Q: How does a nanobody grip a patch of protein where glycines and a few nonpolar side chains lie among charged residues? The target is a DbpA RNA binding domain-containing protein from an unclassified Oleiphilus.

Target sequence: AKGDYPQADWVSIEVSGGKRDKVRPGDLLGALTAKGGLDGSDVGKIRIVPNASFVAVKADLARKALNMLNEGNIKGRKFRARKLK

Starting nanobody: EVQLVESGGGLVQPGGSLRLSCTASGMTSKIAGMGWYRQAPGNQRELAATIYVGDTTEYADSVKGRFTISRDKNTVYLQMNSLKPEDTAVYYCHLLLPPISDPGNEYWGQGTQVTVSS

Predicted structure:
Amino acid sequence: AKGDYPQADWVSIEVSGGKRDKVRPGDLLGALTAKGGLDGSDVGKIRIVPNASFVAVKADLARKALNMLNEGNIKGRKFRARKLK
Amino acid sequence: EVQLVESGGGLVQPGGSLRLSCTASGMTSKIAGMGWYRQAPGNQRELAATIYVGDTTEYADSVKGRFTISRDKNTVYLQMNSLKPEDTAVYYCHLLLPPISDPGNEYWGQGTQVTVSS
């Protein structure tokens, strides 16, 4: 069936902080790769816009990535992360 | 011990080009990011360009379209085209190792002078 073909091995996660919060790609990578988290190779393209950020992660690591982002600190602050469809 | 070796600075006329390089050695972990920050006299050090694992690039607005960052293994390059007097600064190589949140995993080069003047 067509549903058995992977369309993408990556998913996008939205974080509720962006350029206005001084969030940068390294901050997102730091949160994701903290102890027990993802490897850097499991993180793809990052896009920072004024009020939000978007990070690609490998699909099978999406739940772990959400945990790292929601439970960790970014710039010493808490931001909400959610998976996009 | 982590070492950063920079090269490629110098004096160039407006409109000219320079290519900076920086080679990192002595790391015990994979590189999470490498790039360049610059500091002009009387100013704070500011980002020029960074390339991260996963191929995300980040540029200061003032250099977009003129500077291109790239990395080959442990060496980062900054191709600087259409140089302007306001690009005059000391350019510092910057290295990030994982975990990035650990303050001991950020390293800086000694800096190389870039001067753009008639």

A: It has to match both shape and charge. In the starting design, numbered sequentially along each chain, the binder's CDR2 covers target P25, G26, L29, G40 and I46, while binder Y37 and E58 engage target R24. All structures and outcomes here are computed, not measured, with each effect judged by comparing predicted interfaces.

Q: Binder K30, in CDR1, has no steady contact with the target. What does K30R do?

A: The design ranks worse, and the starting sequence remains the working design. No reliable pose emerges, so contacts cannot explain why.

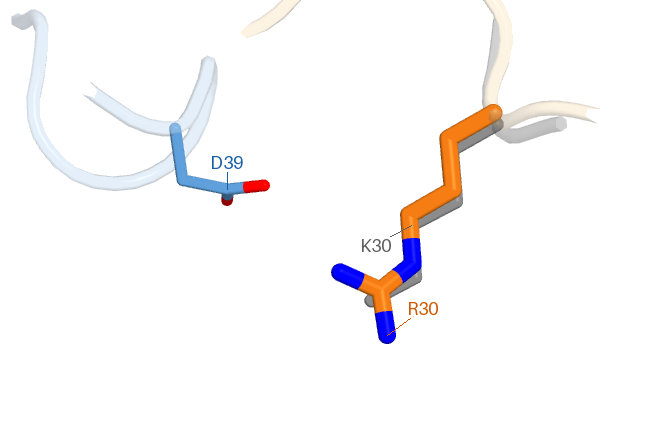
K30R overlaid on the earlier pose near target D39, with the old side chain gray, the new one orange and target residues blue. Each close-up shows one of several predicted models, with close polar atoms joined by dashes; the text follows the consensus of the predictions, so the two can differ.

Q: In CDR2, G54 only grazes target V43, G44 and K45. How does G54A fare?

A: Predicted affinity is much higher, and this becomes the working design. A54 rests against target G44, and binder V53 gains contact with target V43. The methyl group probably fills a small gap, and alanine may also steady the loop.

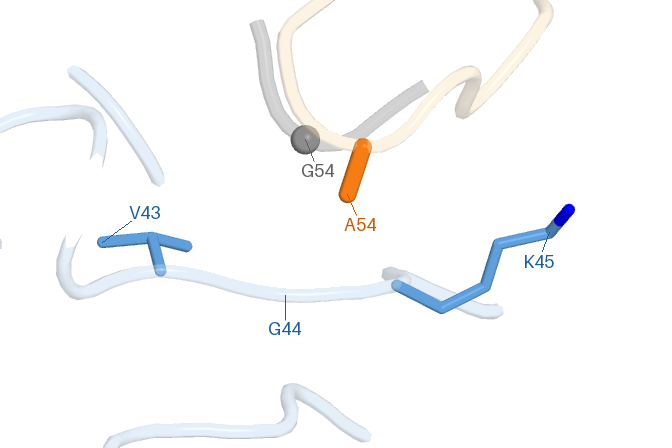
G54A with target V43, G44 and K45.

Q: Nearby, D55 brushes target K45, while T56 lies against target P25 and I46 and hydrogen-bonds to the I46 backbone. What about D55P with T56D?

A: The pair is strongly disfavored by the calculation and is dropped. There is no dependable pose. Proline could distort the loop and aspartate could suit the nonpolar surroundings poorly, but this design cannot separate the two.

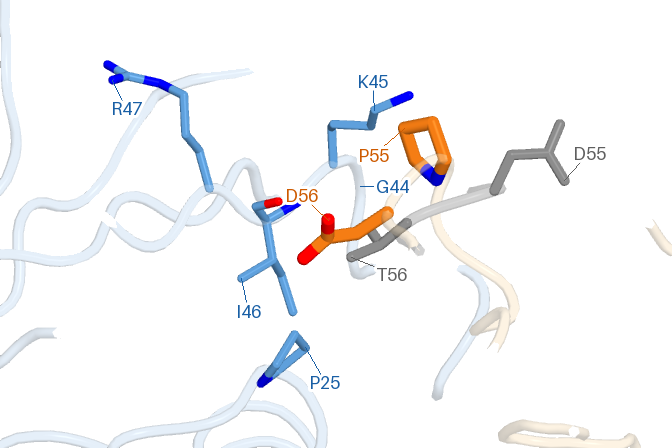
D55P and T56D overlaid on the earlier pose, near target P25, K45 and I46.

Q: In CDR3, I100 touches target L29. What happens with I100P?

A: It ranks far worse, so isoleucine stays. The binder cannot be placed with confidence. Proline restricts the backbone and removes an amide hydrogen, which this loop may not tolerate.

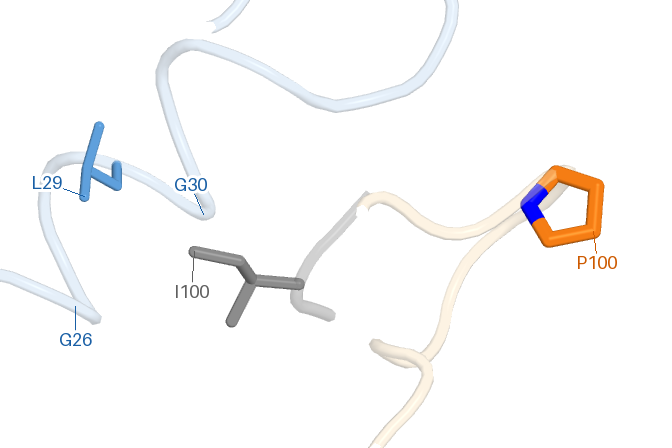
I100P overlaid on the earlier pose, near target G26, L29 and G30.

Q: Y52, in CDR2, sits against target P25, G26 and L29. And Y52F?

A: That substitution is predicted to impair binding severely and is not kept. The pose becomes uncertain. Only a hydroxyl is removed, so that group seems to matter, although the tyrosine's contacts show no hydrogen bond to the target that would explain it.

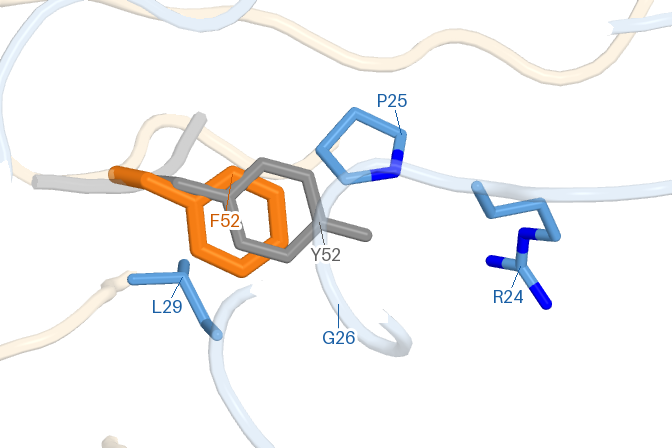
Y52F with target R24, P25, G26 and L29.

Q: Back at T56, with its contacts to target P25 and I46, what does T56E do?

A: Predicted affinity is much lower, and threonine stays. No trustworthy pose results. A long, charged side chain is plausibly a poor substitute for a compact one that offers both nonpolar contact and a hydrogen bond.

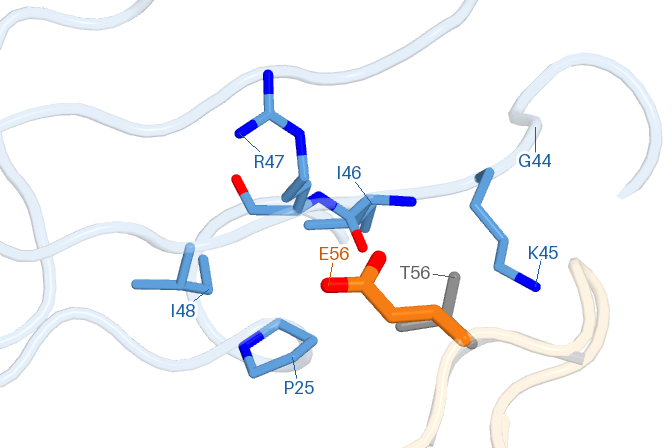
T56E overlaid on the earlier pose, near target P25, K45 and I46.

Q: V53, in CDR2, nestles among target L29, G40 and V43. How about V53F?

A: The calculation disfavors it heavily, so valine is retained. F53 contacts target G40 and S41 but no longer L29 or V43, while binder I100 picks up target G30. The ring seems too large for the valine's niche and gives up two nonpolar partners.

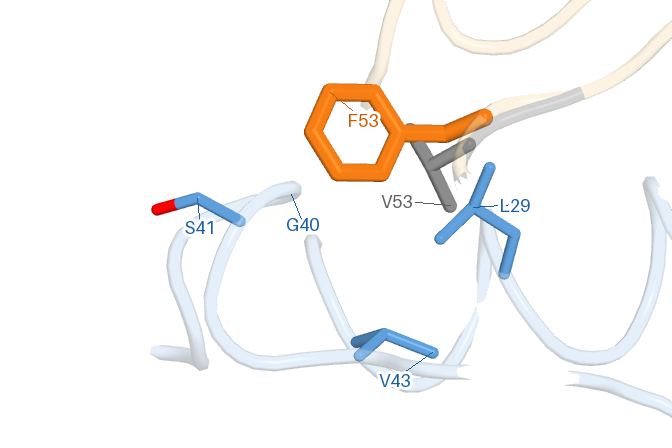
V53F with target L29, G40, S41 and V43.

Q: Returning to I100 and its contact with target L29, what comes of I100A?

A: It is expected to help, and it joins G54A in the working design. A100 makes no steady contact with the target, so the contacts do not explain the gain. A small residue may let the loop settle more easily, without the backbone restriction that proline imposes.

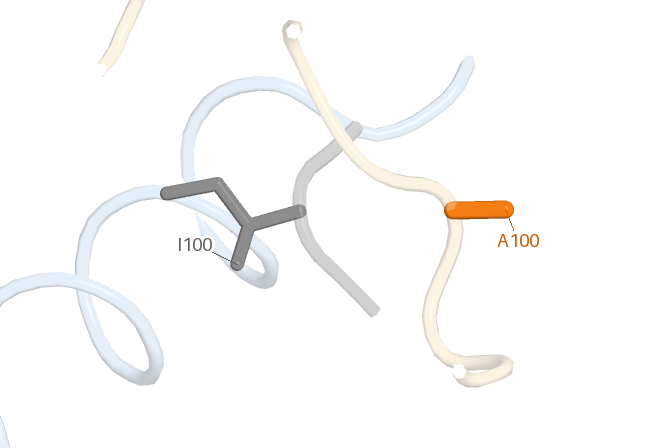
I100A with the old binder overlaid on the new pose, and no target residue close enough to draw.

Q: Its neighbor P99 lightly touches target G30, T33 and A34. What does P99F bring?

A: A far worse ranking, so proline stays. The prediction settles on no convincing pose. Phenylalanine may crowd this stretch of target helix, or the loop may need proline's rigidity.

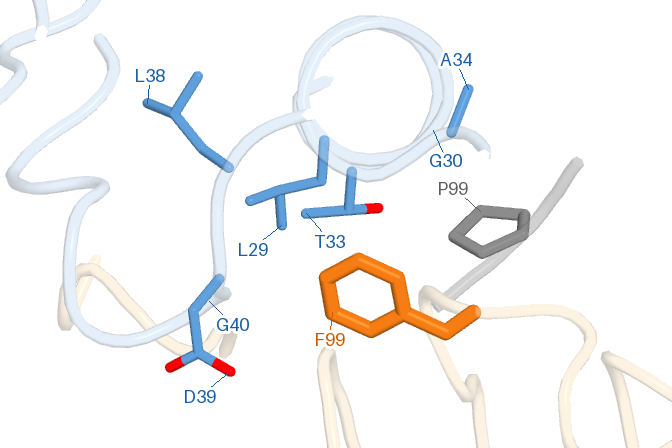
P99F overlaid on the earlier pose, near target G30, T33 and A34.

Q: T56 still meets target P25 and I46 and bonds to the I46 backbone. How does T56S compare?

A: It is expected to hurt considerably and is set aside. S56 keeps the hydrogen bond but loses the packing against P25 and I46, and binder V53 loses target G40. Serine lacks only threonine's methyl group, which suggests that the hydrogen bond is not enough without that nonpolar contact.

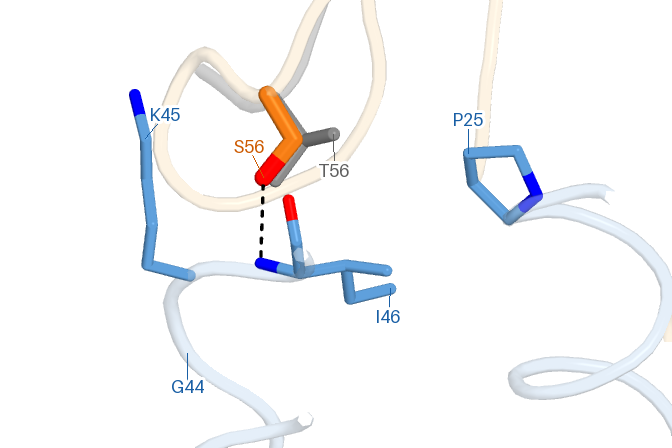
T56S with target P25, G44, K45 and I46.

Q: From the same threonine and the same contacts, what does T56D do alone?

A: Predicted affinity is again far lower, with no reliable pose, and the working design is unchanged. Aspartate is thus damaging without D55P. All three replacements fit the inference that this spot needs threonine's methyl and hydroxyl together.

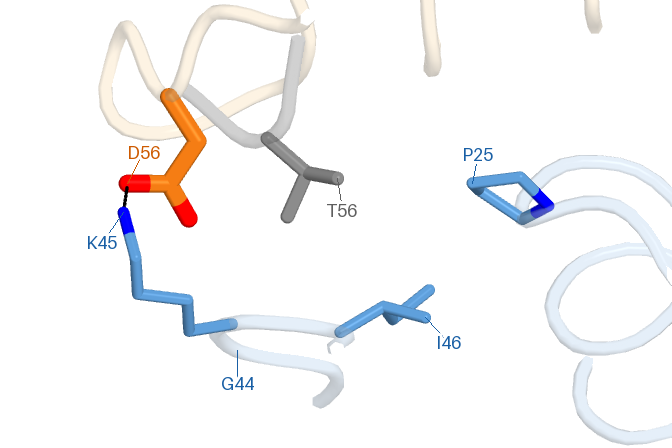
T56D with target P25, G44, K45 and I46.

Q: In CDR1, A32 just reaches target L29. What about A32V?

A: This is predicted to improve binding and is carried forward with G54A and I100A. V32 now makes solid contact with target L29. Its two extra carbons probably close the gap to the leucine, burying more nonpolar surface.

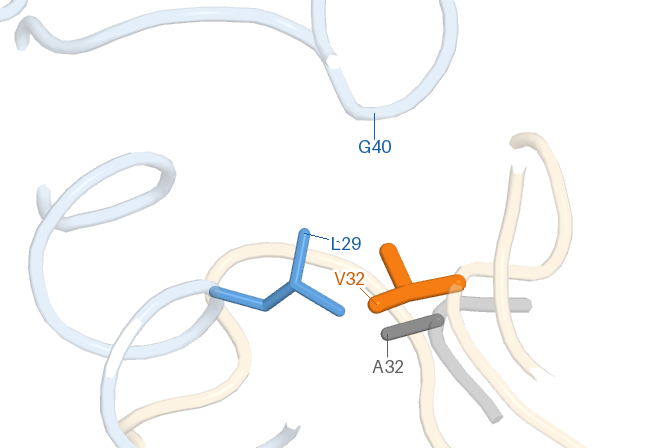
A32V with target L29 and G40.

Q: K30 now skims target D39 and S41, and P98 in CDR3 leans on target T33. What do K30R and P98F do together?

A: The design ranks worse, and neither substitution is kept. R30 forms a salt bridge with target D39, F98 contacts target T33 and D39, and binder D61 pairs with target K19. However, binder V53 loses target G40 and V43, and binder P99 loses target A34. Those losses may outweigh the new charge pairs.

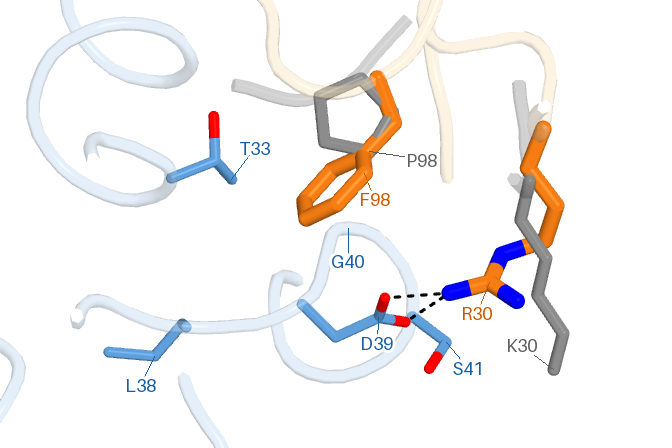
K30R and P98F with target T33, D39, G40 and S41.

Q: And P98F alone, replacing that proline beside target T33?

A: It too is disfavored by the calculation, so proline remains. F98 again reaches target T33 and D39, and binder V53 and P99 lose the same contacts. Those losses therefore do not require R30. The bulky ring probably pushes neighboring parts of the binder off the target.

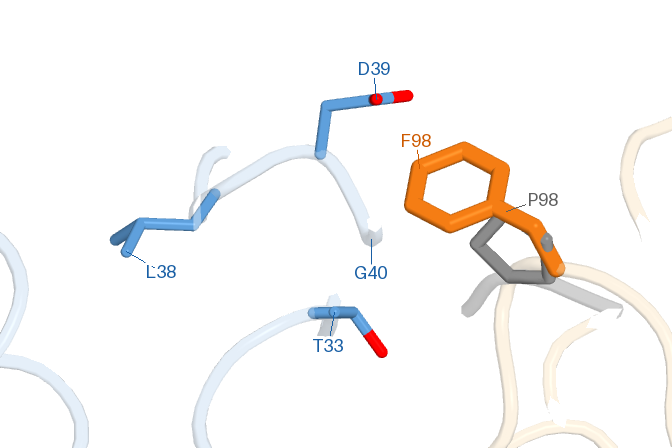
P98F with target T33, L38, D39 and G40.

Q: S101, in CDR3, touches target G30 and hydrogen-bonds to its backbone. What is the effect of S101R?

A: Predicted affinity is essentially unchanged, and serine stays. R101 lies along target G30 and A31 and bonds to the backbone of target N73 instead, while binder P98 loses target T33. The gains and losses appear to cancel.

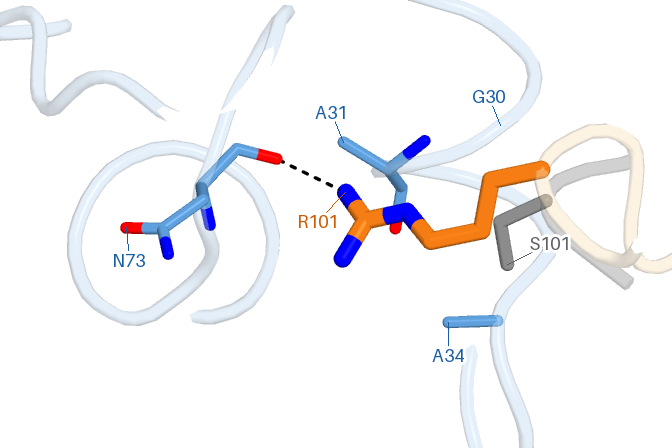
S101R with target G30, A31, A34 and N73.

Q: K30 still only skims target D39 and S41, and L96 in CDR3 has no steady target contact. What about K30R with L96R?

A: The calculation favors the pair, and both are kept. R30 forms a salt bridge with target D39 and lies against target G40 and S41. R96 touches target G26, though it comes close to the like charge of target R24, and binder P99 gains target G30 and T33. The salt bridge and closer CDR3 packing may outweigh that repulsion. Neither substitution can take the credit alone, since K30R by itself ranked worse in the starting sequence and L96R never appears separately.

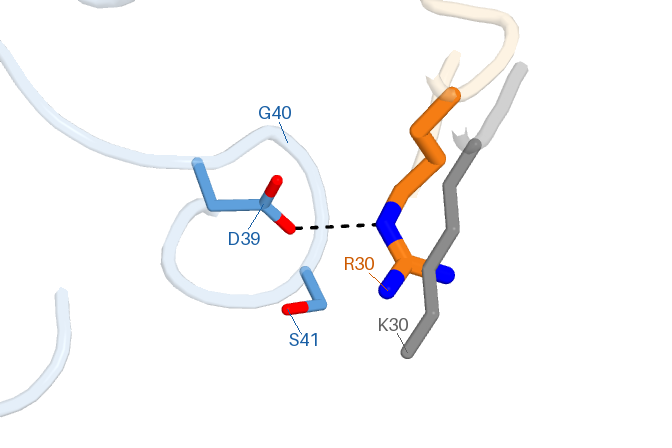
K30R with target D39, G40 and S41.

Q: Which design is best overall?

A: This last one, carrying K30R, A32V, G54A, L96R and I100A. It ranks far better than the start, and its interface is predicted with confidence.

Final sequence: EVQLVESGGGLVQPGGSLRLSCTASGMTSRIVGMGWYRQAPGNQRELAATIYVADTTEYADSVKGRFTISRDKNTVYLQMNSLKPEDTAVYYCHLRLPPASDPGNEYWGQGTQVTVSS

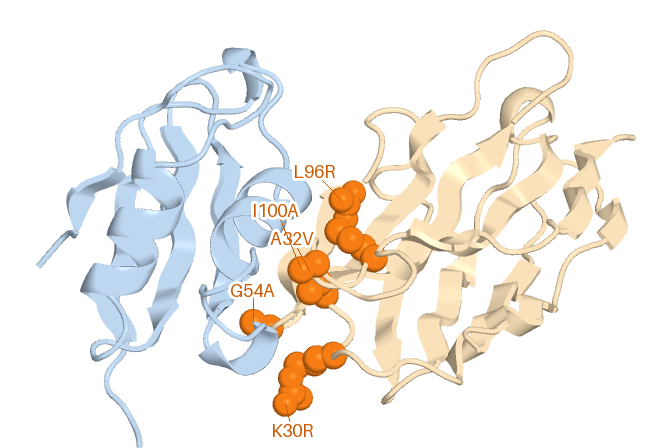
The whole final complex, with the target pale blue, the binder pale orange and side chains that differ from the start as orange spheres.

Q: What does this target want from a binder?

A: The predictions favor a closely fitted CDR2: tyrosine at 52 over target P25, G26 and L29, valine at 53 among target L29, G40 and V43, alanine at 54 against target G44, and threonine at 56 for both packing and a hydrogen bond at target I46. Valine at 32 adds cover for target L29. In CDR3 they favor prolines at 98 and 99 along the helix bearing target T33, and a small alanine at 100.

Among polar contacts, binder Y37 and E58 engage target R24, though neither is varied here. Arginine at 30, pairing with target D39, is favored only in the design that also has arginine at 96.

The predictions argue against phenylalanine at binder positions 53, 98 and 99, proline at 100, acidic residues or serine at 56, and removing the hydroxyl at 52. Overall, they favor small nonpolar additions that fill gaps without displacing existing contacts.